# Fitting an antibody to a bacterial cold shock domain

How do you cover a patch of exposed aromatic rings when it is bordered by arginine and lysine? Rings favor close nonpolar company, while charged groups need water or a well-placed polar partner, and a binder has to accommodate both within a small area. That was the problem posed by our target, a bacterial cold shock domain-containing protein.

The target sequence: MQGTIQSIRAERGFGFIRDSEGGDVFFHRSALANPDTFNTLEVGMVVEFEPESGPKGARAAKITVIP

The starting antibody Fv: VH: QVQLPESGPRLVKPSETLSLTCSVSGESISNVNLAWTWIRQHPGKGLEWIGNILSSGRTFYSPSLKTRLTISIDTSKNQFYLRLNSATAADTAVYYCARNNNKFDPETGTIIGIDVWGQGTTVTVSS VL: DIVMTQSPLSLPVTPGEPASISCRSSQSLEYGKYPTLLDWYLQKPGQSPQLLIYLVSNRASGVPDRFSGSGSGTYFTLKISRVEAEDVGVYYCMQSLELPITFGQGTKVEIK

A model of the two together, with the target as the first chain:
């Protein structure tokens, strides 16, 4: 699934992806294929991710930045 | 067991620099899931967040203090530091260092936050 | 800045009775479907603050089940089902949704 980085809380290590249906999906830096990529993420970047269900609702997994 | 003792001069003269050290034990300060935090408590008052530092050296400062504030980290010593320039009597407080735990628990879907505090050190700014 | 307002500021209690503390934020703490970044701390007399509840309702490790948290939006509540003598101290709510991180003024719980 593709989406765009909507917001980033850098000091807490998380953010939100706007999915193709206009919803906001939570992600944590640990969900990035390369966790070091979190430090270079910017709002508006396009990402590929796997949506997954968690105990607090939907979240993104296996996130990759699409150049 | 994680411990965060604060240390430094307890008396600071007005206009001088307030300098504190937090010595982290039982945990690596380099852990990318953690942020390191300074918080203060004025006499008889509540808690005020000062700032955070990541193991990368990236800092986040309270807007009210940021022009006088420097937070730094030394991963080889497992320590992080507070410097507050141009001290005034309004800076008299108990100063705490704390761990901000940003580790994600996939089973609960949670991030804890500030979960470990130092014992606190009183700094008095007085002429 | 998000202003956090606690009520009451002083709460005398009798051991064995329930207690309730409210916390109001100046703006909603809801963000997408992520759990709300609202935490509670207890500072016992002469001690450092300790984490009690995180993300509105999750008890920190070692916190007795007589403590519970609830709320959403701009209103949050900490409840103690039966107050014990060891529960005295100052309770703080805290938001970490936005910087600067801000605390409520504190609620002093004491035995009457």
């Amino acid at each position: 699934m593709q989406g765009t980085i909507q917001s980033i809380r850098a000091e807490r290590g998380f953010g939100f992806i706007r999915d193709s249906e206009g919803g906001d999906v939570f992600f944590h830096r640990s969900a990035l294929a390369n966790p070091d990529t979190f430090n270079t993420l910017e709002v508006g970047m396009v990402v590929e991710f796997e949506p997954e269900s968690g105990p607090k609702g939907a979240r993104a997994a296996k996130i990759t930045v699409i150049p | 067991q994680v411990q965060l003792p604060e240390s430094g001069p307890r008396l600071v003269k007005p206009s001088e620099t307030l300098s504190l050290t937090c010595s982290v034990s039982g945990e690596s300060i380099s852990n990318v899931n953690l942020a390191w935090t300074w918080i203060r408590q004025h006499p008889g008052k509540g808690l005020e967040w000062i700032g955070n530092i990541l193991s990368s050296g990236r800092t986040f400062y309270s807007p009210s203090l940021k022009t006088r504030l420097t937070i730094s980290i030394d991963t080889s010593k497992n320590q992080f530091y507070l410097r507050l320039n141009s001290a005034t009597a309004a800076d008299t407080a108990v100063y705490y260092c704390a761990r901000n735990n940003n580790k994600f628990d996939p089973e609960t879907g949670t991030i804890i936050g500030i979960d470990v505090w130092g014992q606190g050190t009183t700094v008095t700014v007085s002429s | 800045d998000i202003v956090m307002t606690q009520s009451p500021l002083s709460l005398p209690v009798t051991p064995g009775e329930p207690a309730s503390i409210s916390c109001r934020s100046s703006q909603s703490l809801e963000y997408g479907k992520y759990p709300t970044l609202l935490d509670w701390y207890l500072q016992k007399p002469g001690q450092s603050p300790q984490l009690l509840i995180y993300l509105v309702s999750n008890r920190a490790s070692g916190v007795p089940d007589r403590f519970s948290g609830s709320g959403s939006g701009t209103y949050f509540t900490l409840k103690i089902s039966r107050v014990e003598a060891e529960d005295v101290g100052v309770y703080y709510c805290m938001q970490s949704l936005e910087l600067p991180i801000t605390f409520g003024q504190g609620t002093k719980v004491e035995i009457k």

I'll mark antibody residues HC or LC for the heavy or light chain, numbered sequentially along each chain rather than by an antibody scheme. Residues without a prefix belong to the target. All the structures were modeled, and every verdict on binding was computed from them, not measured.

The site included F14, F16, F26 and H28 on the target's strands, a loop carrying A10, E11 and R12, and another carrying P55 and K56. Each trial made one mutation in the running best and was compared with it.

## The aromatic face and its rim

Here's what LC Y34→F did in the first trial: it left predicted affinity about unchanged. This CDR-L1 tyrosine lay against target F16 and F26, and phenylalanine did the same. I read that as the ring doing the work, with little help from the hydroxyl. The starting design remained the running best.

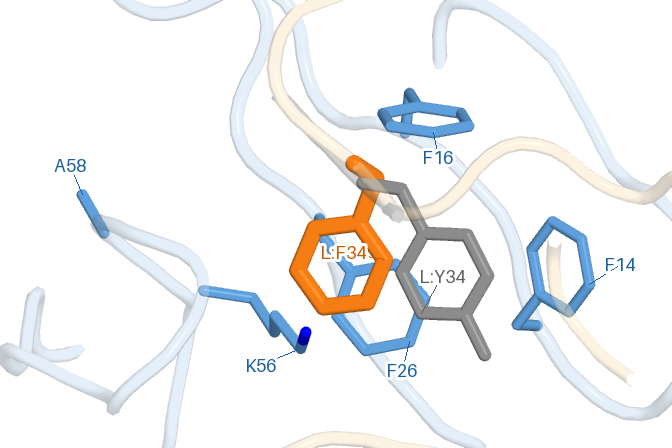
LC Y34→F near target F14, F16, F26, K56 and A58, with the old side chain gray, the new one orange and target residues blue, as in all the close-ups. Here and below, any dashes link polar atoms that lie close in one sampled model; a bond that most other predictions lack is treated as absent in the text.

The predicted affinity with HC G109→P fell far short of the running best. This CDR-H3 glycine had only grazed P55, K56 and R59, yet with proline the model could not place the antibody reliably. Glycine can adopt backbone angles that proline cannot, so the mutation may have distorted the loop. We kept glycine.

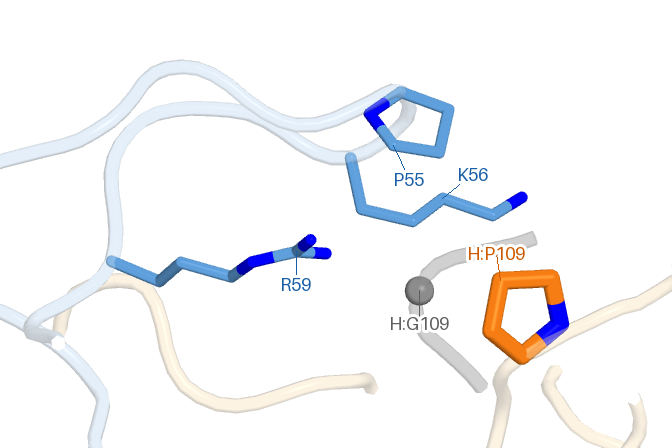
HC G109→P, with the variant laid onto the earlier design's pose, beside target P55, K56 and R59.

In the HC N33→D variant, predicted recognition of the target improved. The asparagine, in CDR-H1, had brushed H28, and the aspartate brushed both H28 and R29. No salt bridge appeared, so the contacts alone explained little. A plausible reading is that a negative charge suited the neighborhood of R29, even at a distance. This variant became the running best.

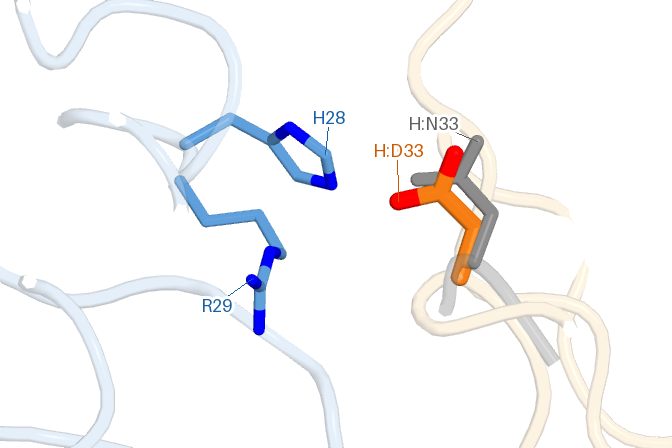
HC N33→D beside target H28 and R29.

Then LC Y34→F came up again, now alongside HC D33, and modeled binding was on par with the running best. Either ring once more rested on F16 and F26. The hydroxyl thus looked dispensable in both backgrounds, but removing it gained nothing, and tyrosine stayed.

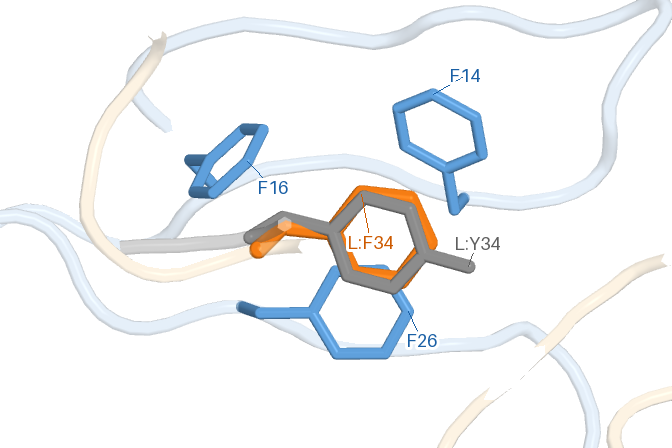
LC Y34→F with target F14, F16 and F26.

## The charged residues around the site

For HC N102→D, the prediction was strongly unfavorable. This CDR-H3 asparagine had hydrogen-bonded to R12 and to the backbone of E11, while also packing against R12 and using its own backbone to bond to H28. With aspartate, no dependable pose emerged.

You might have expected an acid to welcome a nearby arginine. But an amide can both donate and accept hydrogen bonds, whereas a carboxylate only accepts. The likely cost was a lost donor, together with a negative charge placed close to E11. Asparagine was retained.

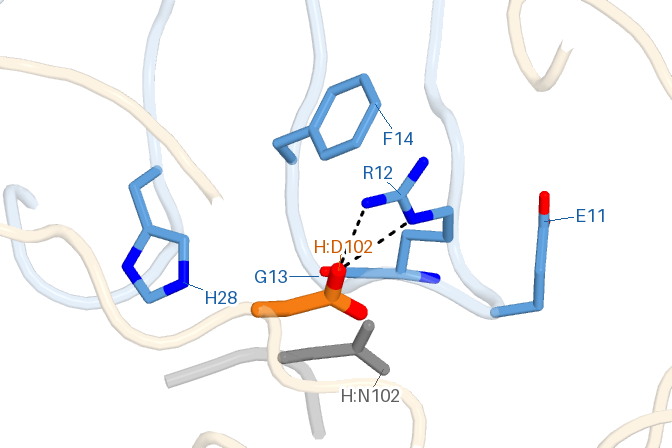
HC N102→D among target E11, R12, G13, F14 and H28.

With LC N58→R in place, predicted binding fell. The asparagine, in CDR-L2, had sat at the very edge of contact with K56. Arginine brought a positive charge close to that lysine, and repulsion is the simplest explanation. We did not carry it forward.

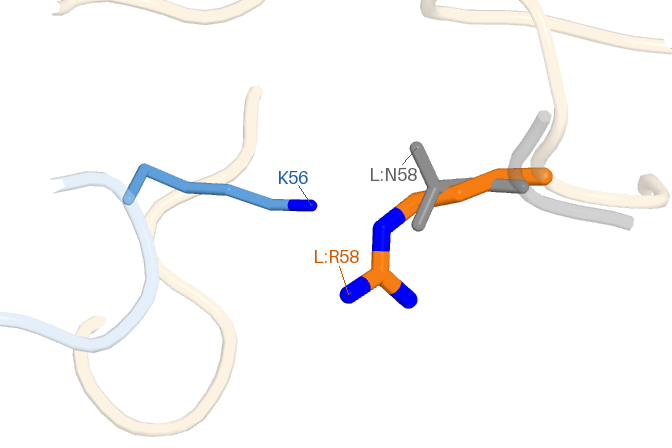
LC N58→R next to target K56.

What did HC V32→I do? It kept predicted affinity roughly where it was. Valine in CDR-H1 already packed against R29, and isoleucine preserved that packing while adding a hydrogen bond from its backbone to R29. The extra bond brought no clear benefit, so valine stayed.

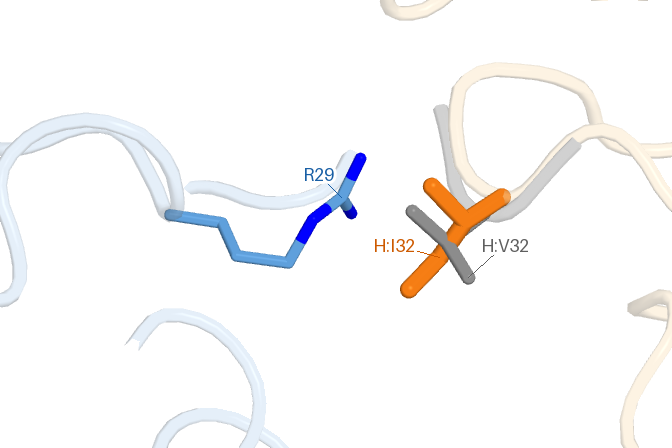
HC V32→I against target R29.

The affinity computed for HC D33→E about equaled that of the running best. The light touches on H28 and R29 disappeared, and glutamate found no lasting partner, although elsewhere HC N100 gained a hydrogen bond to R12. Since the two acids performed alike and aspartate had beaten asparagine, charge probably mattered more here than any particular contact. We continued with aspartate.

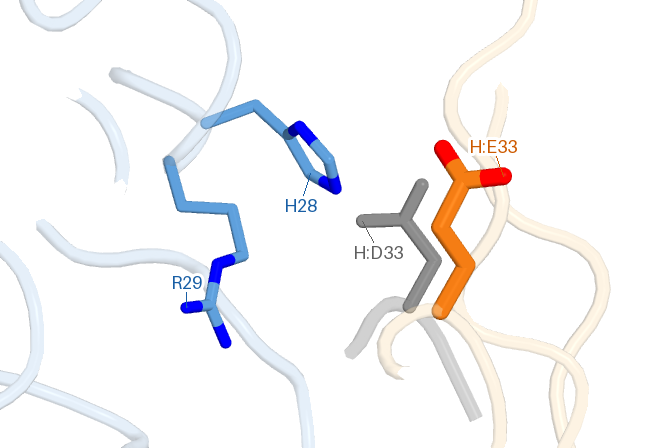
HC D33→E with target H28 and R29.

In the HC G113→M variant, predicted recognition was much poorer. This CDR-H3 glycine had made only glancing contact with R12, and methionine left the complex without a trustworthy pose. Perhaps there was no room for a side chain, or perhaps the loop needed glycine's backbone freedom. The mutation was dropped.

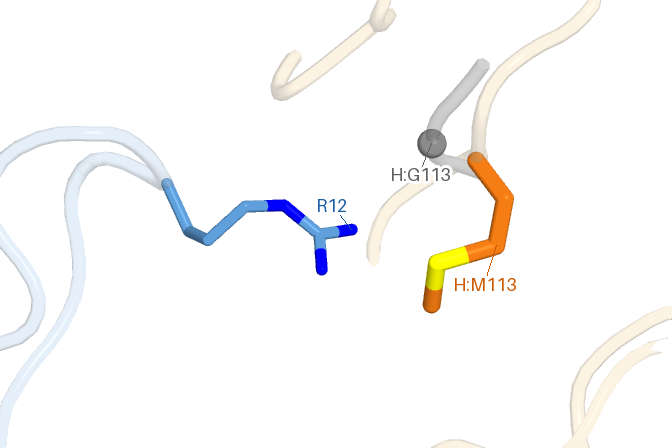
HC G113→M near target R12.

Modeled binding after HC T108→F was worse than that of the running best. Threonine in CDR-H3 had skimmed P55 and K56, and the much larger ring did no more than that. Meanwhile HC I111 lost the packing against H28 that it had in the running best. The added bulk may have shifted the loop without finding a useful surface of its own, and we kept threonine.

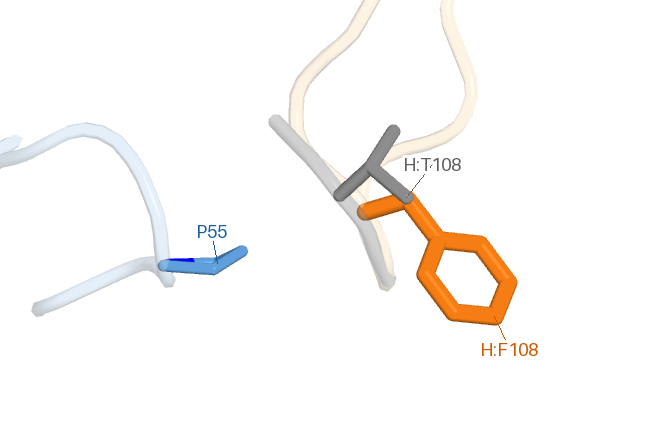
HC T108→F beside target P55.

LC L97→E was also predicted to be unfavorable. This CDR-L3 position hydrogen-bonded to R9 through its backbone, and that bond survived, but glutamate formed no salt bridge with the arginine. Elsewhere, HC I111 gained packing on R12 and lost it on H28, while LC Y31 gained packing on R9. Those mixed changes did not clearly explain the decline, though an acid without a partner may have been costly to bring into the interface. Leucine stayed.

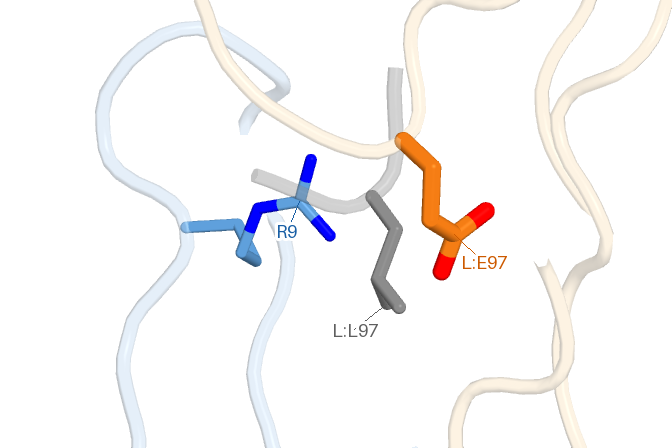
LC L97→E beside target R9.

## The surface around F14

With HC I111→E in place, predicted binding fell sharply. The isoleucine, in CDR-H3, had rested on F14 and H28, and the glutamate variant could not be docked with any confidence. Exchanging a branched hydrocarbon for a carboxylate presumably removed nonpolar packing and put a water-loving charge against a phenyl ring. Isoleucine was retained.

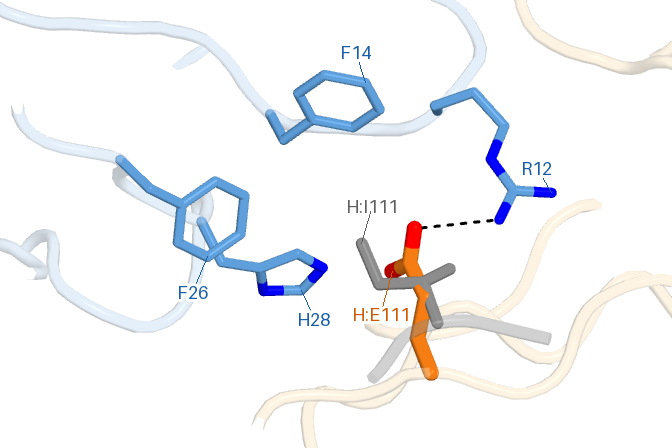
HC I111→E among target R12, F14, F26 and H28.

Here's what LC P35→L did: it raised predicted affinity by a large margin. Proline in CDR-L1 had leaned on K56, whereas leucine packed against F14 and F26. Nearby, LC Y31 gained packing on R9, F14 and G15.

So this position exchanged a lysine neighbor for aromatic rings, which are natural partners for leucine. Removing proline may also have freed the loop to settle more closely on the target, and the trial could not separate those effects. This variant, carrying both HC D33 and LC L35, became the running best.

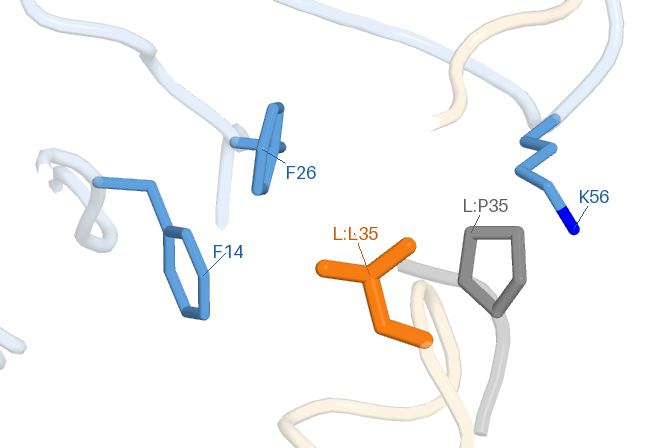
LC P35→L with target F14, F26 and K56.

## N39 and the loop from A10 to R12

The affinity predicted for HC S56→Q roughly matched that of the running best. Serine in CDR-H2 had scarcely reached N39, while the longer glutamine both hydrogen-bonded to it and packed against it. A polar contact at the rim competes with water and restrains a flexible side chain, which may be why it brought no net gain. We kept serine.

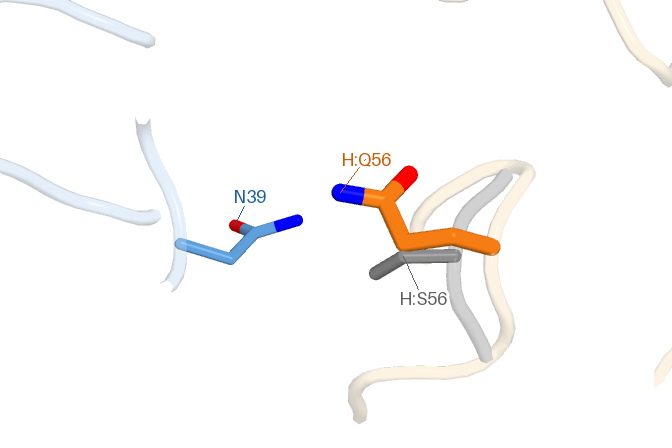
HC S56→Q next to target N39.

In the HC G113→D variant, modeled recognition was far poorer than in the running best. Where glycine had just brushed R12, aspartate formed a salt bridge with it. But other CDR-H3 contacts gave way: HC N102 lost its hydrogen bond to the E11 backbone, HC P106 lost its backbone bond to R59, and HC I111 came off F14.

Recall that methionine had also fared very badly here. With two such different side chains, the common problem was probably the loss of glycine's small size or flexibility, and a salt bridge did not make up for it. Glycine stayed.

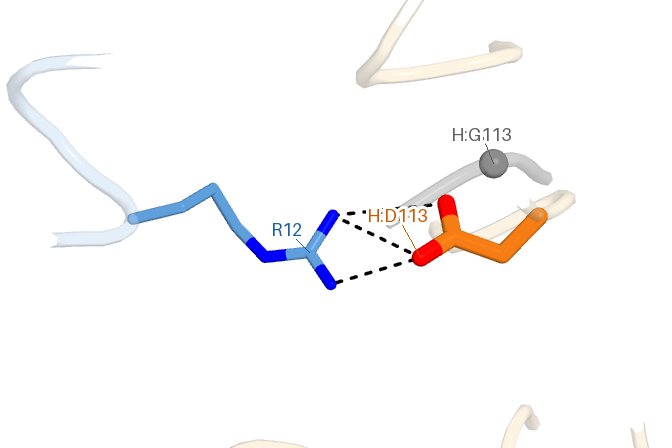
HC G113→D beside target R12, with the old binder laid onto the new pose.

Predicted binding after HC L54→I was on par with the running best. Leucine in CDR-H2 had lightly touched A10 and E11, and isoleucine touched only E11, just as lightly. With so little contact, moving the branch point apparently mattered little, and leucine was kept.

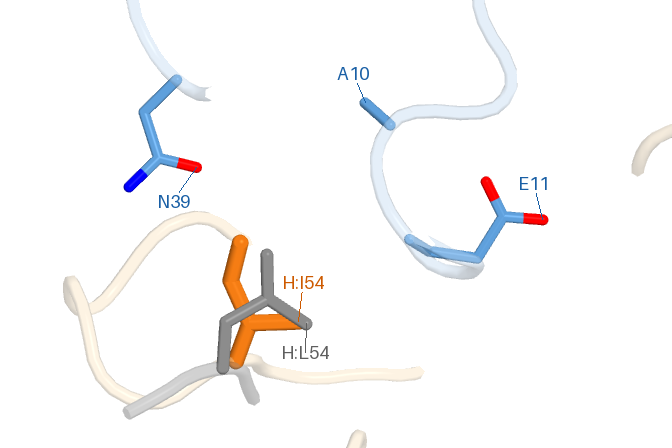
HC L54→I with target A10, E11 and N39.

For LC L99→P, the prediction was essentially no effect. Leucine in CDR-L3 had packed against E11, and proline only grazed it. That suggests the packing contributed little and that the loop could accommodate proline here. The running best was unchanged.

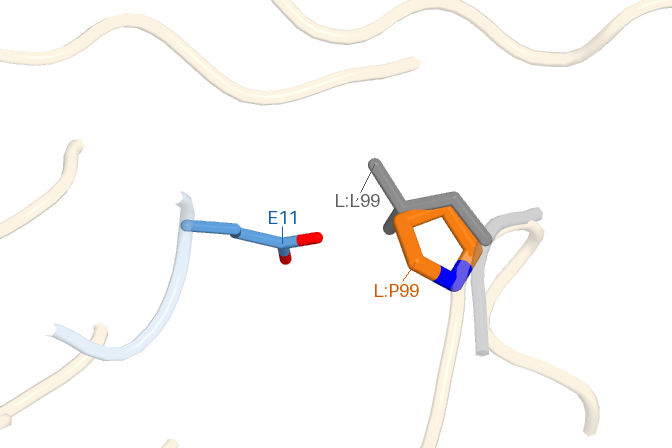
LC L99→P beside target E11.

## The interface as a whole

The best design overall carried HC N33→D and LC P35→L. It was predicted to bind far better than the starting antibody, and its interface was modeled with confidence.

Its sequence: VH: QVQLPESGPRLVKPSETLSLTCSVSGESISNVDLAWTWIRQHPGKGLEWIGNILSSGRTFYSPSLKTRLTISIDTSKNQFYLRLNSATAADTAVYYCARNNNKFDPETGTIIGIDVWGQGTTVTVSS VL: DIVMTQSPLSLPVTPGEPASISCRSSQSLEYGKYLTLLDWYLQKPGQSPQLLIYLVSNRASGVPDRFSGSGSGTYFTLKISRVEAEDVGVYYCMQSLELPITFGQGTKVEIK

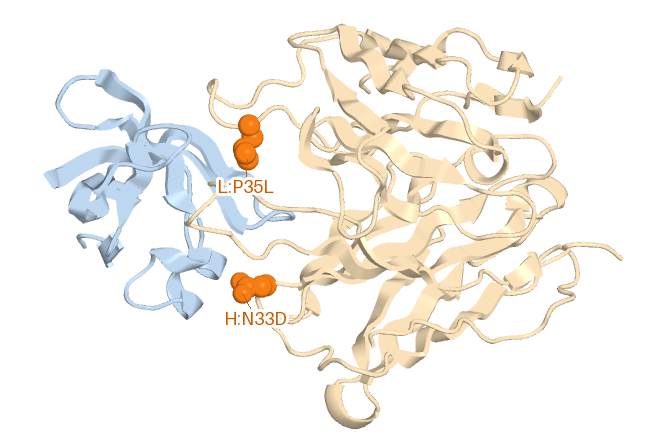
The whole final complex, with the target pale blue, the antibody pale orange and the side chains that differ from the start shown as orange spheres.

So what did this target want? Above all, the predictions favored nonpolar cover for its aromatic face. LC L35 lay on F14 and F26, LC L37 on F14, and HC I111 on F14 and H28. LC 34 supplied a ring for F16 and F26, with tyrosine and phenylalanine comparable when tested. LC Y31 stretched across the surface from S7 to F16, HC F104 covered F26, H28 and R59, and HC F60 rested on A10 and E11, although those residues were never varied.

Around the rings, the predictions favored a neutral amide at HC 102, facing E11 and R12, and an acid at HC 33, near R29. The modeled interface also used hydrogen bonds from LC S96 to R12, from the backbone of LC L97 to R9, and from the backbone of HC P106 to R59. HC 32, HC 54, HC 56 and LC 99 tolerated the mutations tried, with no clear gain.

The predictions argued against replacing the glycines at HC 109 and HC 113, adding a bulky ring at HC 108, or placing a positive charge at LC 58 beside K56. They also disfavored acids at HC 102, HC 111, HC 113 and LC 97, despite the target's many basic residues. What they favored was a well-covered aromatic face, with negative charge added at the periphery and the shape of CDR-H3 left intact.